# Tuning a minibinder against a fungal TCTP

Our starting design is a helical minibinder of 93 residues, set against the translationally-controlled tumor protein (TCTP) homolog from Penicillium. Every structure and outcome here is computed, with nothing measured at the bench.

Target: MIIFKDIISGDELCSSTFEIAPAKDCPILLETDCRKYLKRKNEDFALEGANPSAEDAEEEGGEGESTMVHDIEDQFRLVWLKEEDGLKPSKKDFTSHLKSYVKKILKKLEEEKASAETIAEFKAGAAGALKKISGNYDNYDVMMGESMDGDAMHVLIDFREDGVTPFATLWKHGLKETKV

Starting binder: MSENEEILERLIEFIEKSSSIKDFSTDIKEEFTLDLAFEIIEAFENGNPKKNFKEIQKRIDEKYKDYIESFQLSTIFAAAVLKYRKLKEELSQ

Folding the sequences together gives this model.
């Protein structure tokens, strides 16, 4: 199994158990379908943490508060910057963050002596990735890694064209593979 | 140590580790982290924290505009609010 870690924070963001693949229109952005399910906060009573695999059809329980979570969010303890909480960055601020983030990734690739081919791939795709994310920003749920490092990658969740299948977007060059 | 004092200490330690402020002088870093931590704690103690988030960010952004960009502040602020909530849950158990 491969764990994909954030090259800036070291946070675990995804794994090879997800079918992660390049976006068709922007190959330096990786995508994977997600599943949503209802997670109960009173896990001690039910010990349900063992099998949280139910489909999106789950109803909120009456015995304790339950929340809808994404499987990638739950497995990697991603931290959702919810818009209803006032914590989702503005489009302007997030776009500025992405420009800074692109520079940080490029610096990391150079410091780690990534191949010229890898660096060229990132440079060729970066402007398109920025434009895609910024142009679609209002549709994203924005998540940080477990350490809550605001300078690191934010995992972005949107719905597929069917309107019901959630999917996550991650930066290919912001990830480092660790075999476990 | 009181719950609020422990939350304050751990929140300060969390904010101080942010890479966006790593180049601050010792004095400015200390002032910034204390200002941010106190504003967050006070917002939650007043019982309607979300109402104050934009005002808090605006005050801190203006005070530290020579040291930090608004996008950096908004990400540090969001992270600090969520860290506060985690600490509150941990210490309430």
């Amino acid at each position: 199994m491969i764990i994909f870690k954030d090259i800036i924070s070291g946070d675990e963001l995804c794994s090879s158990t997800f079918e992660i693949a390049p976006a068709k229109d922007c190959p330096i952005l990786l995508e994977t379908d997600c599943r949503k399910y209802l997670k109960r906060k009173n896990e001690d009573f039910a010990l349900e943490g063992a099998n949280p695999s139910a489909e999106d059809a789950e109803e909120e329980g009456g015995e304790g508060e339950s929340t809808m979570v994404h499987d990638i969010e739950d497995q990697f303890r991603l931290v959702w910057l919810k818009e209803e909480d006032g914590l989702k960055p503005s489009k302007k601020d997030f776009t500025s963050h992405l420009k800074s983030y692109v520079k940080k990734i490029l610096k990391k690739l150079e410091e780690e002596k990534a191949s010229a081919e890898t660096i060229a791939e990132f440079k060729a795709g970066a402007a398109g990735a920025l434009k895609k994310i910024s142009g679609n920003y209002d549709n994203y749920d924005v998540m940080m890694g477990e350490s809550m490092d605001g300078d690191a990658m934010h995992v972005l969740i949107d719905f597929r064209e069917d309107g019901v299948t959630p999917f996550a977007t991650l930066w290919k060059h912001g990830l480092k593979e660790t075999k476990v | 140590m009181s719950e609020n004092e422990e939350i304050l200490e751990r929140l300060i330690e969390f904010i101080e580790k942010s890479s966006s402020i790593k180049d601050f002088s010792t004095d400015i870093k200390e002032e910034f982290t204390l200002d941010l931590a106190f504003e967050i704690i006070e917002a939650f103690e007043n019982g309607n924290p979300k109402k104050n988030f934009k005002e808090i960010q605006k005050r801190i952004d203006e005070k530290y505009k020579d040291y930090i960009e608004s996008f950096q502040l908004s990400t540090i602020f969001a992270a600090a609010v969520l860290k506060y909530r985690k600490l509150k849950e941990e210490l309430s158990q």

Binder helix 4 supplies most of the interface. Near one end, its F71 lies against a target helix at D93, S96, H97 and S100. Further along, its A78, V81 and L82 join F53 of helix 3 around the target's L87, and its R85 forms a salt bridge with target D85. In another target loop, M148 sits among the binder's F14, A79 and K83, while target D151 takes hydrogen bonds from binder S19 and S20.

1. F14H/P49L changes helices 1 and 3, and is predicted to perform better than the starting design. F14 simply rested against target M148, whereas histidine keeps that contact and uses a ring nitrogen to hydrogen bond with the M148 backbone. Position 49 makes no lasting target contact either way. Elsewhere, binder A78 and L82 reach target L81 and the S19 backbone bonds to target D151, while K50 and S70 lose hydrogen bonds. H14 is a tempting explanation, but the changes arrive together, and both carry forward in the current lead.

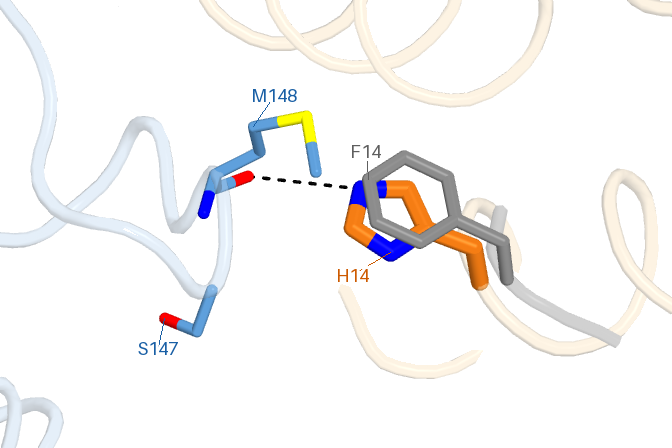
F14H beside target S147 and M148, with the old side chain in gray, the new one in orange and target residues in blue. Only one of the repeated predictions is pictured each time, with dashes for its possible hydrogen bonds; a bond that most other predictions lack is treated as absent in the text.

2. S70H/L82I, both in helix 4, versus the current lead: far weaker predicted binding. S70 only brushed target D93, and H70 hydrogen bonds to it. I82 keeps target V79, L87 and M148 but lets go of L81, and the backbone hydrogen bonds gained in the first mutant disappear. Those losses may outweigh the new bond, though neither change can be blamed alone.

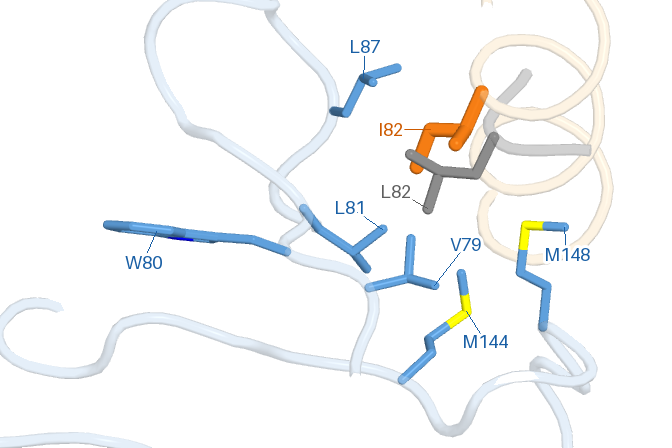
L82I among target V79, L81, L87 and M148.

3. A79E, in helix 4, likely makes a much looser binder than the current lead. Alanine fits against target M144 and M148, and glutamate keeps only M148. The binder settles differently, with H14 coming off M148 altogether. A longer, charged side chain is probably hard to accommodate against these greasy methionines.

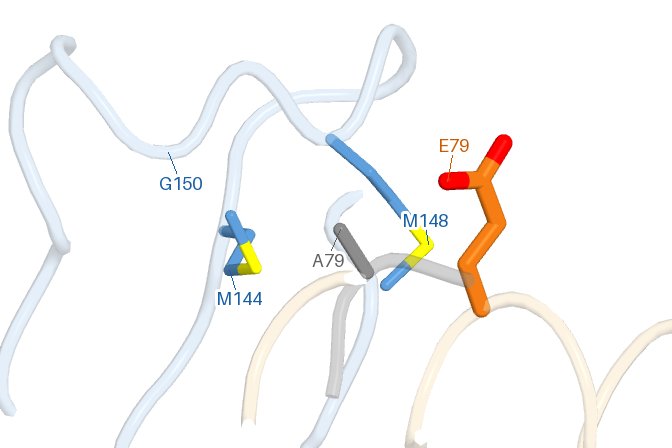
A79E near target M144, M148 and G150.

4. Binding after F71Y is predicted to be stronger. This helix 4 ring meets the same target residues as before: D93, S96, H97 and S100. Binder S19 gains a hydrogen bond to target K104, while S20 loses its bond to D151. Tyrosine's hydroxyl may suit so polar a surface, but it shows no hydrogen bond of its own, so the reason is uncertain. Y71 joins the lead.

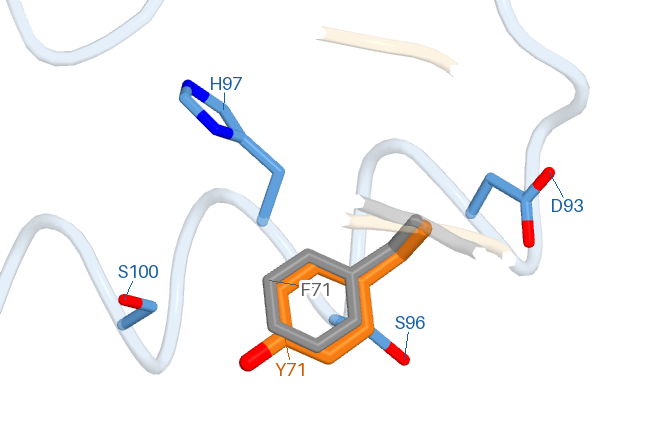
F71Y against target D93, S96, H97 and S100.

5. The A79D form is predicted to perform far worse than the current lead. Aspartate trades alanine's contact with target M144 for M148, and the binder moves. New hydrogen bonds form from binder S70 and Q72, but H14 loses target M148 and S19 loses K104. Since the shorter acid fares as badly as glutamate, negative charge looks like the shared problem.

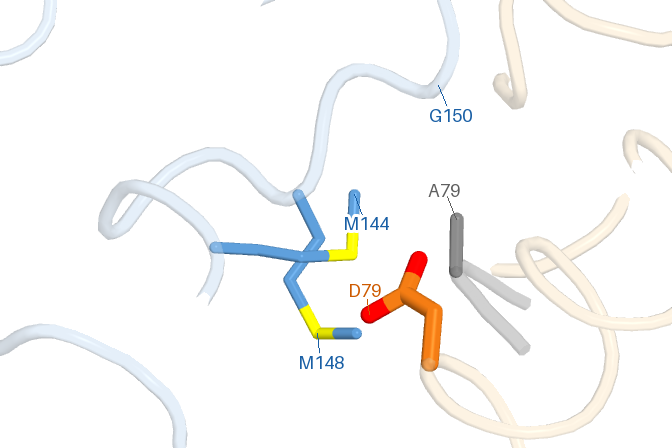
A79D near target M144, M148 and G150.

6. H14N versus the current lead: far weaker in the model. Histidine both touched target M148 and bonded to its backbone, while asparagine holds on to nothing consistently. Binder S19 also loses target K104, and L82 loses L81. Asparagine can form hydrogen bonds too, so the reach and flat surface of the ring seem to matter.

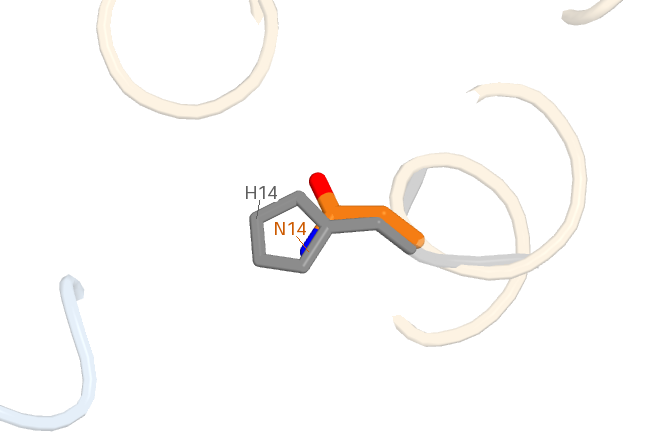
H14N, with the old binder laid onto the new pose and no target residue close enough to draw.

7. Y71L/A79P, both in helix 4, likely loosens the predicted binding. Where tyrosine lay along the target helix, leucine only grazes D93. P79 still touches target M144, but binder T75 loses target G150 and L82 loses L81. The missing ring could be responsible, as could proline's tendency to distort a helix, and this mutant cannot separate them.

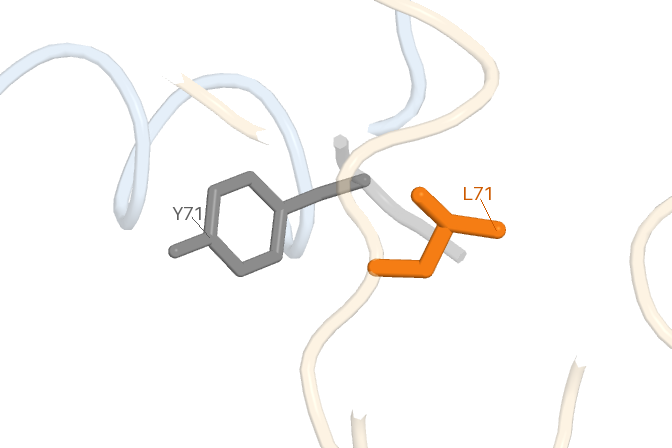
Y71L, with the old binder overlaid on the new pose and no target residue near enough to show.

8. Modelled binding after S18N is about the same. This loop serine skims target D151, and asparagine skims G150 and D151, while binder S19 loses its bond to target K104. One small polar residue seems as good as the other at this edge, and the lead keeps S18.

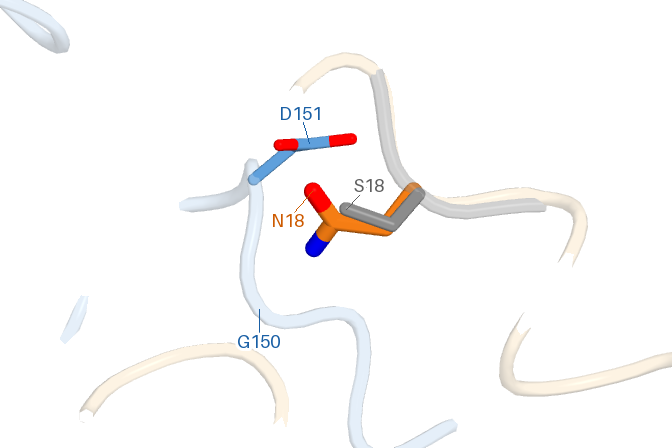
S18N beside target G150 and D151.

9. The A78I form is predicted to outperform the current lead. In the lead, this helix 4 alanine touches only target L81, whereas isoleucine spans L81, L87 and P89. Binder K50 gives up its contact with target D85. The larger side chain plausibly fills hydrophobic space that a methyl group leaves open, shielding it from water. I78 carries forward.

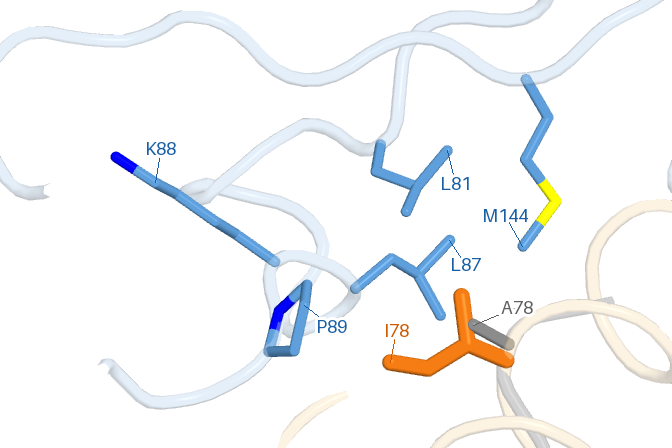
A78I among target L81, L87 and P89.

10. A79S/L82V versus the current lead: predicted to be equivalent. S79 retains alanine's contact with target M144 and adds a hydrogen bond to the M148 backbone. The shorter V82 keeps target V79 and M148 but loses L81 and L87, and binder I78 also slips off L87. A gain may be offsetting a loss, or both changes may matter little. Neither is kept.

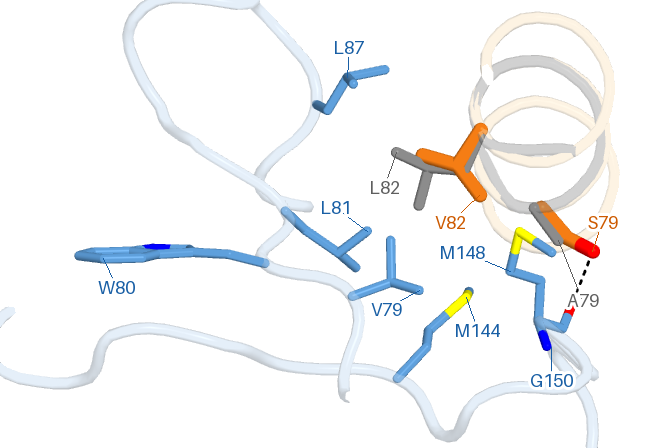
A79S and L82V with target V79, L81, L87, M144 and M148.

11. K83R/E90K, toward the end of helix 4, is expected to give a looser binder. Arginine leans on target M148 just as lysine did, and position 90 has no persistent target partner before or after. The contacts do not explain this result, and the lead stays as it is.

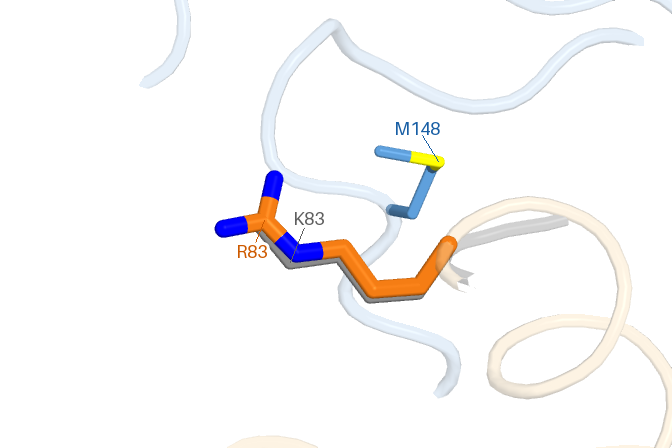
K83R beside target M148.

12. Computed binding after T75M is about the same. Threonine, in helix 4, touches target G150, while the longer methionine reaches P89, F94, H97 and H154 instead. Binder S18 and S20 gain hydrogen bonds to target D151, and L82 loses M148. A wider spread of contacts does not guarantee a better prediction, and T75 stays.

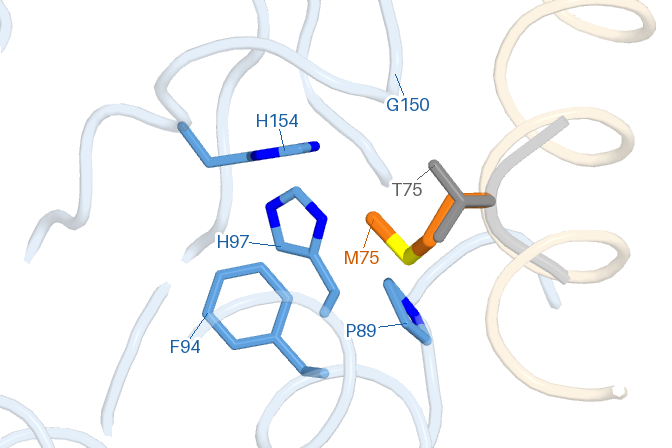
T75M with target P89, F94, H97, G150 and H154.

13. The S74L form is predicted to perform far worse than the current lead. Serine, also in helix 4, sits against target D93, and leucine keeps that contact while adding P89. Binder S20 and K50 even gain hydrogen bonds, though K50 leaves target G86. The contacts give no clear cause, but a bulky nonpolar group may cut the charged D93 off from water.

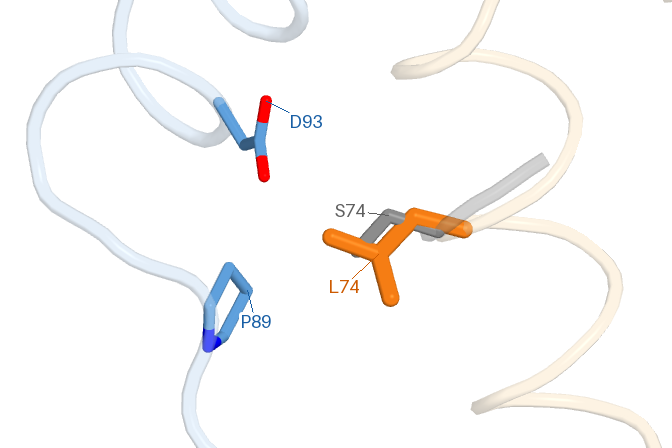
S74L beside target P89 and D93.

14. A79S alone versus the current lead: equivalent in the model. Serine again keeps target M144 and bonds to the M148 backbone, so a small, uncharged side chain appears to fit, with no evident reward for the bond. This also suggests that L82V costs little in mutant 10, at least alongside S79. The lead keeps A79.

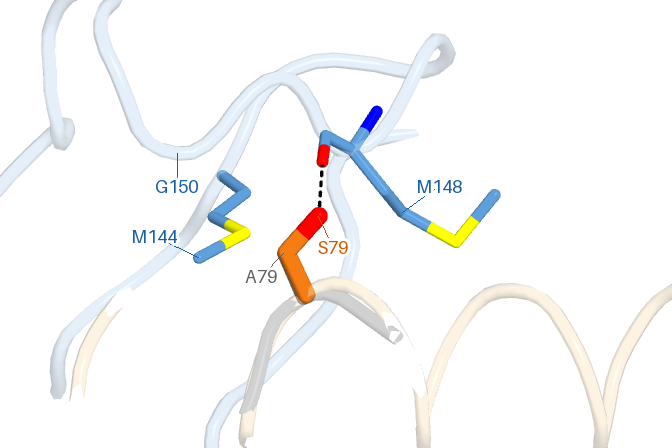
A79S near target M144, M148 and G150.

15. S18R is predicted to make a looser binder than the current lead. Serine's glancing contact with target D151 gives way to a salt bridge with D149, but binder H14 no longer nestles against target M148. An exposed salt bridge often earns little because water competes for both charges, and here it may not repay the disturbance at H14.

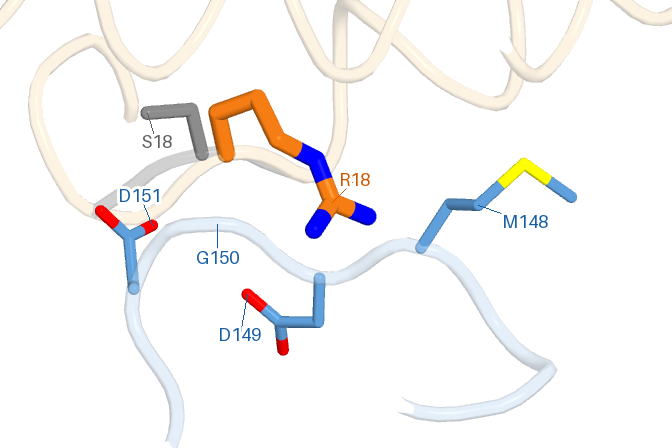
S18R with target M148, D149, G150 and D151.

The best design overall is mutant 9, which carries F14H/P49L/F71Y/A78I. It is predicted to bind far better than the start, and its interface is modelled with confidence.

Final binder: MSENEEILERLIEHIEKSSSIKDFSTDIKEEFTLDLAFEIIEAFENGNLKKNFKEIQKRIDEKYKDYIESYQLSTIFIAAVLKYRKLKEELSQ

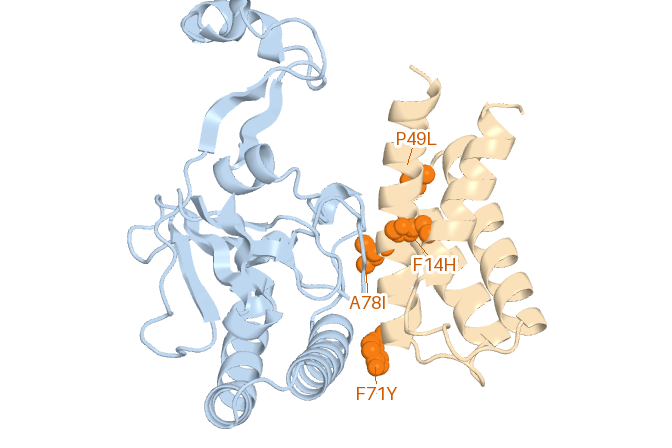
The whole final complex, with the target in pale blue, the binder in pale orange and the side chains of F14H/P49L/F71Y/A78I as orange spheres.

So what does this target want? The predictions favor hydrophobic cover for its L81, L87 and P89, with isoleucine at binder position 78 supported by F53, V81 and L82. They favor tyrosine at 71 along the target's polar helix, and histidine at 14, where a ring can both touch target M148 and bond to its backbone. Around these, binder S19 bonds to target K104 and D151, and binder R85 and K86 pair with target D85 and E146, although no mutant changes those binder positions.

The predictions also favor restraint: alanine or serine at binder position 79, serine at 74 and a small neutral residue at 18. They argue against an acid at 79, leucine at 74, asparagine at 14 and arginine at 18, and they give little reason to accept a new polar contact that loosens H14's hold on the target's M148.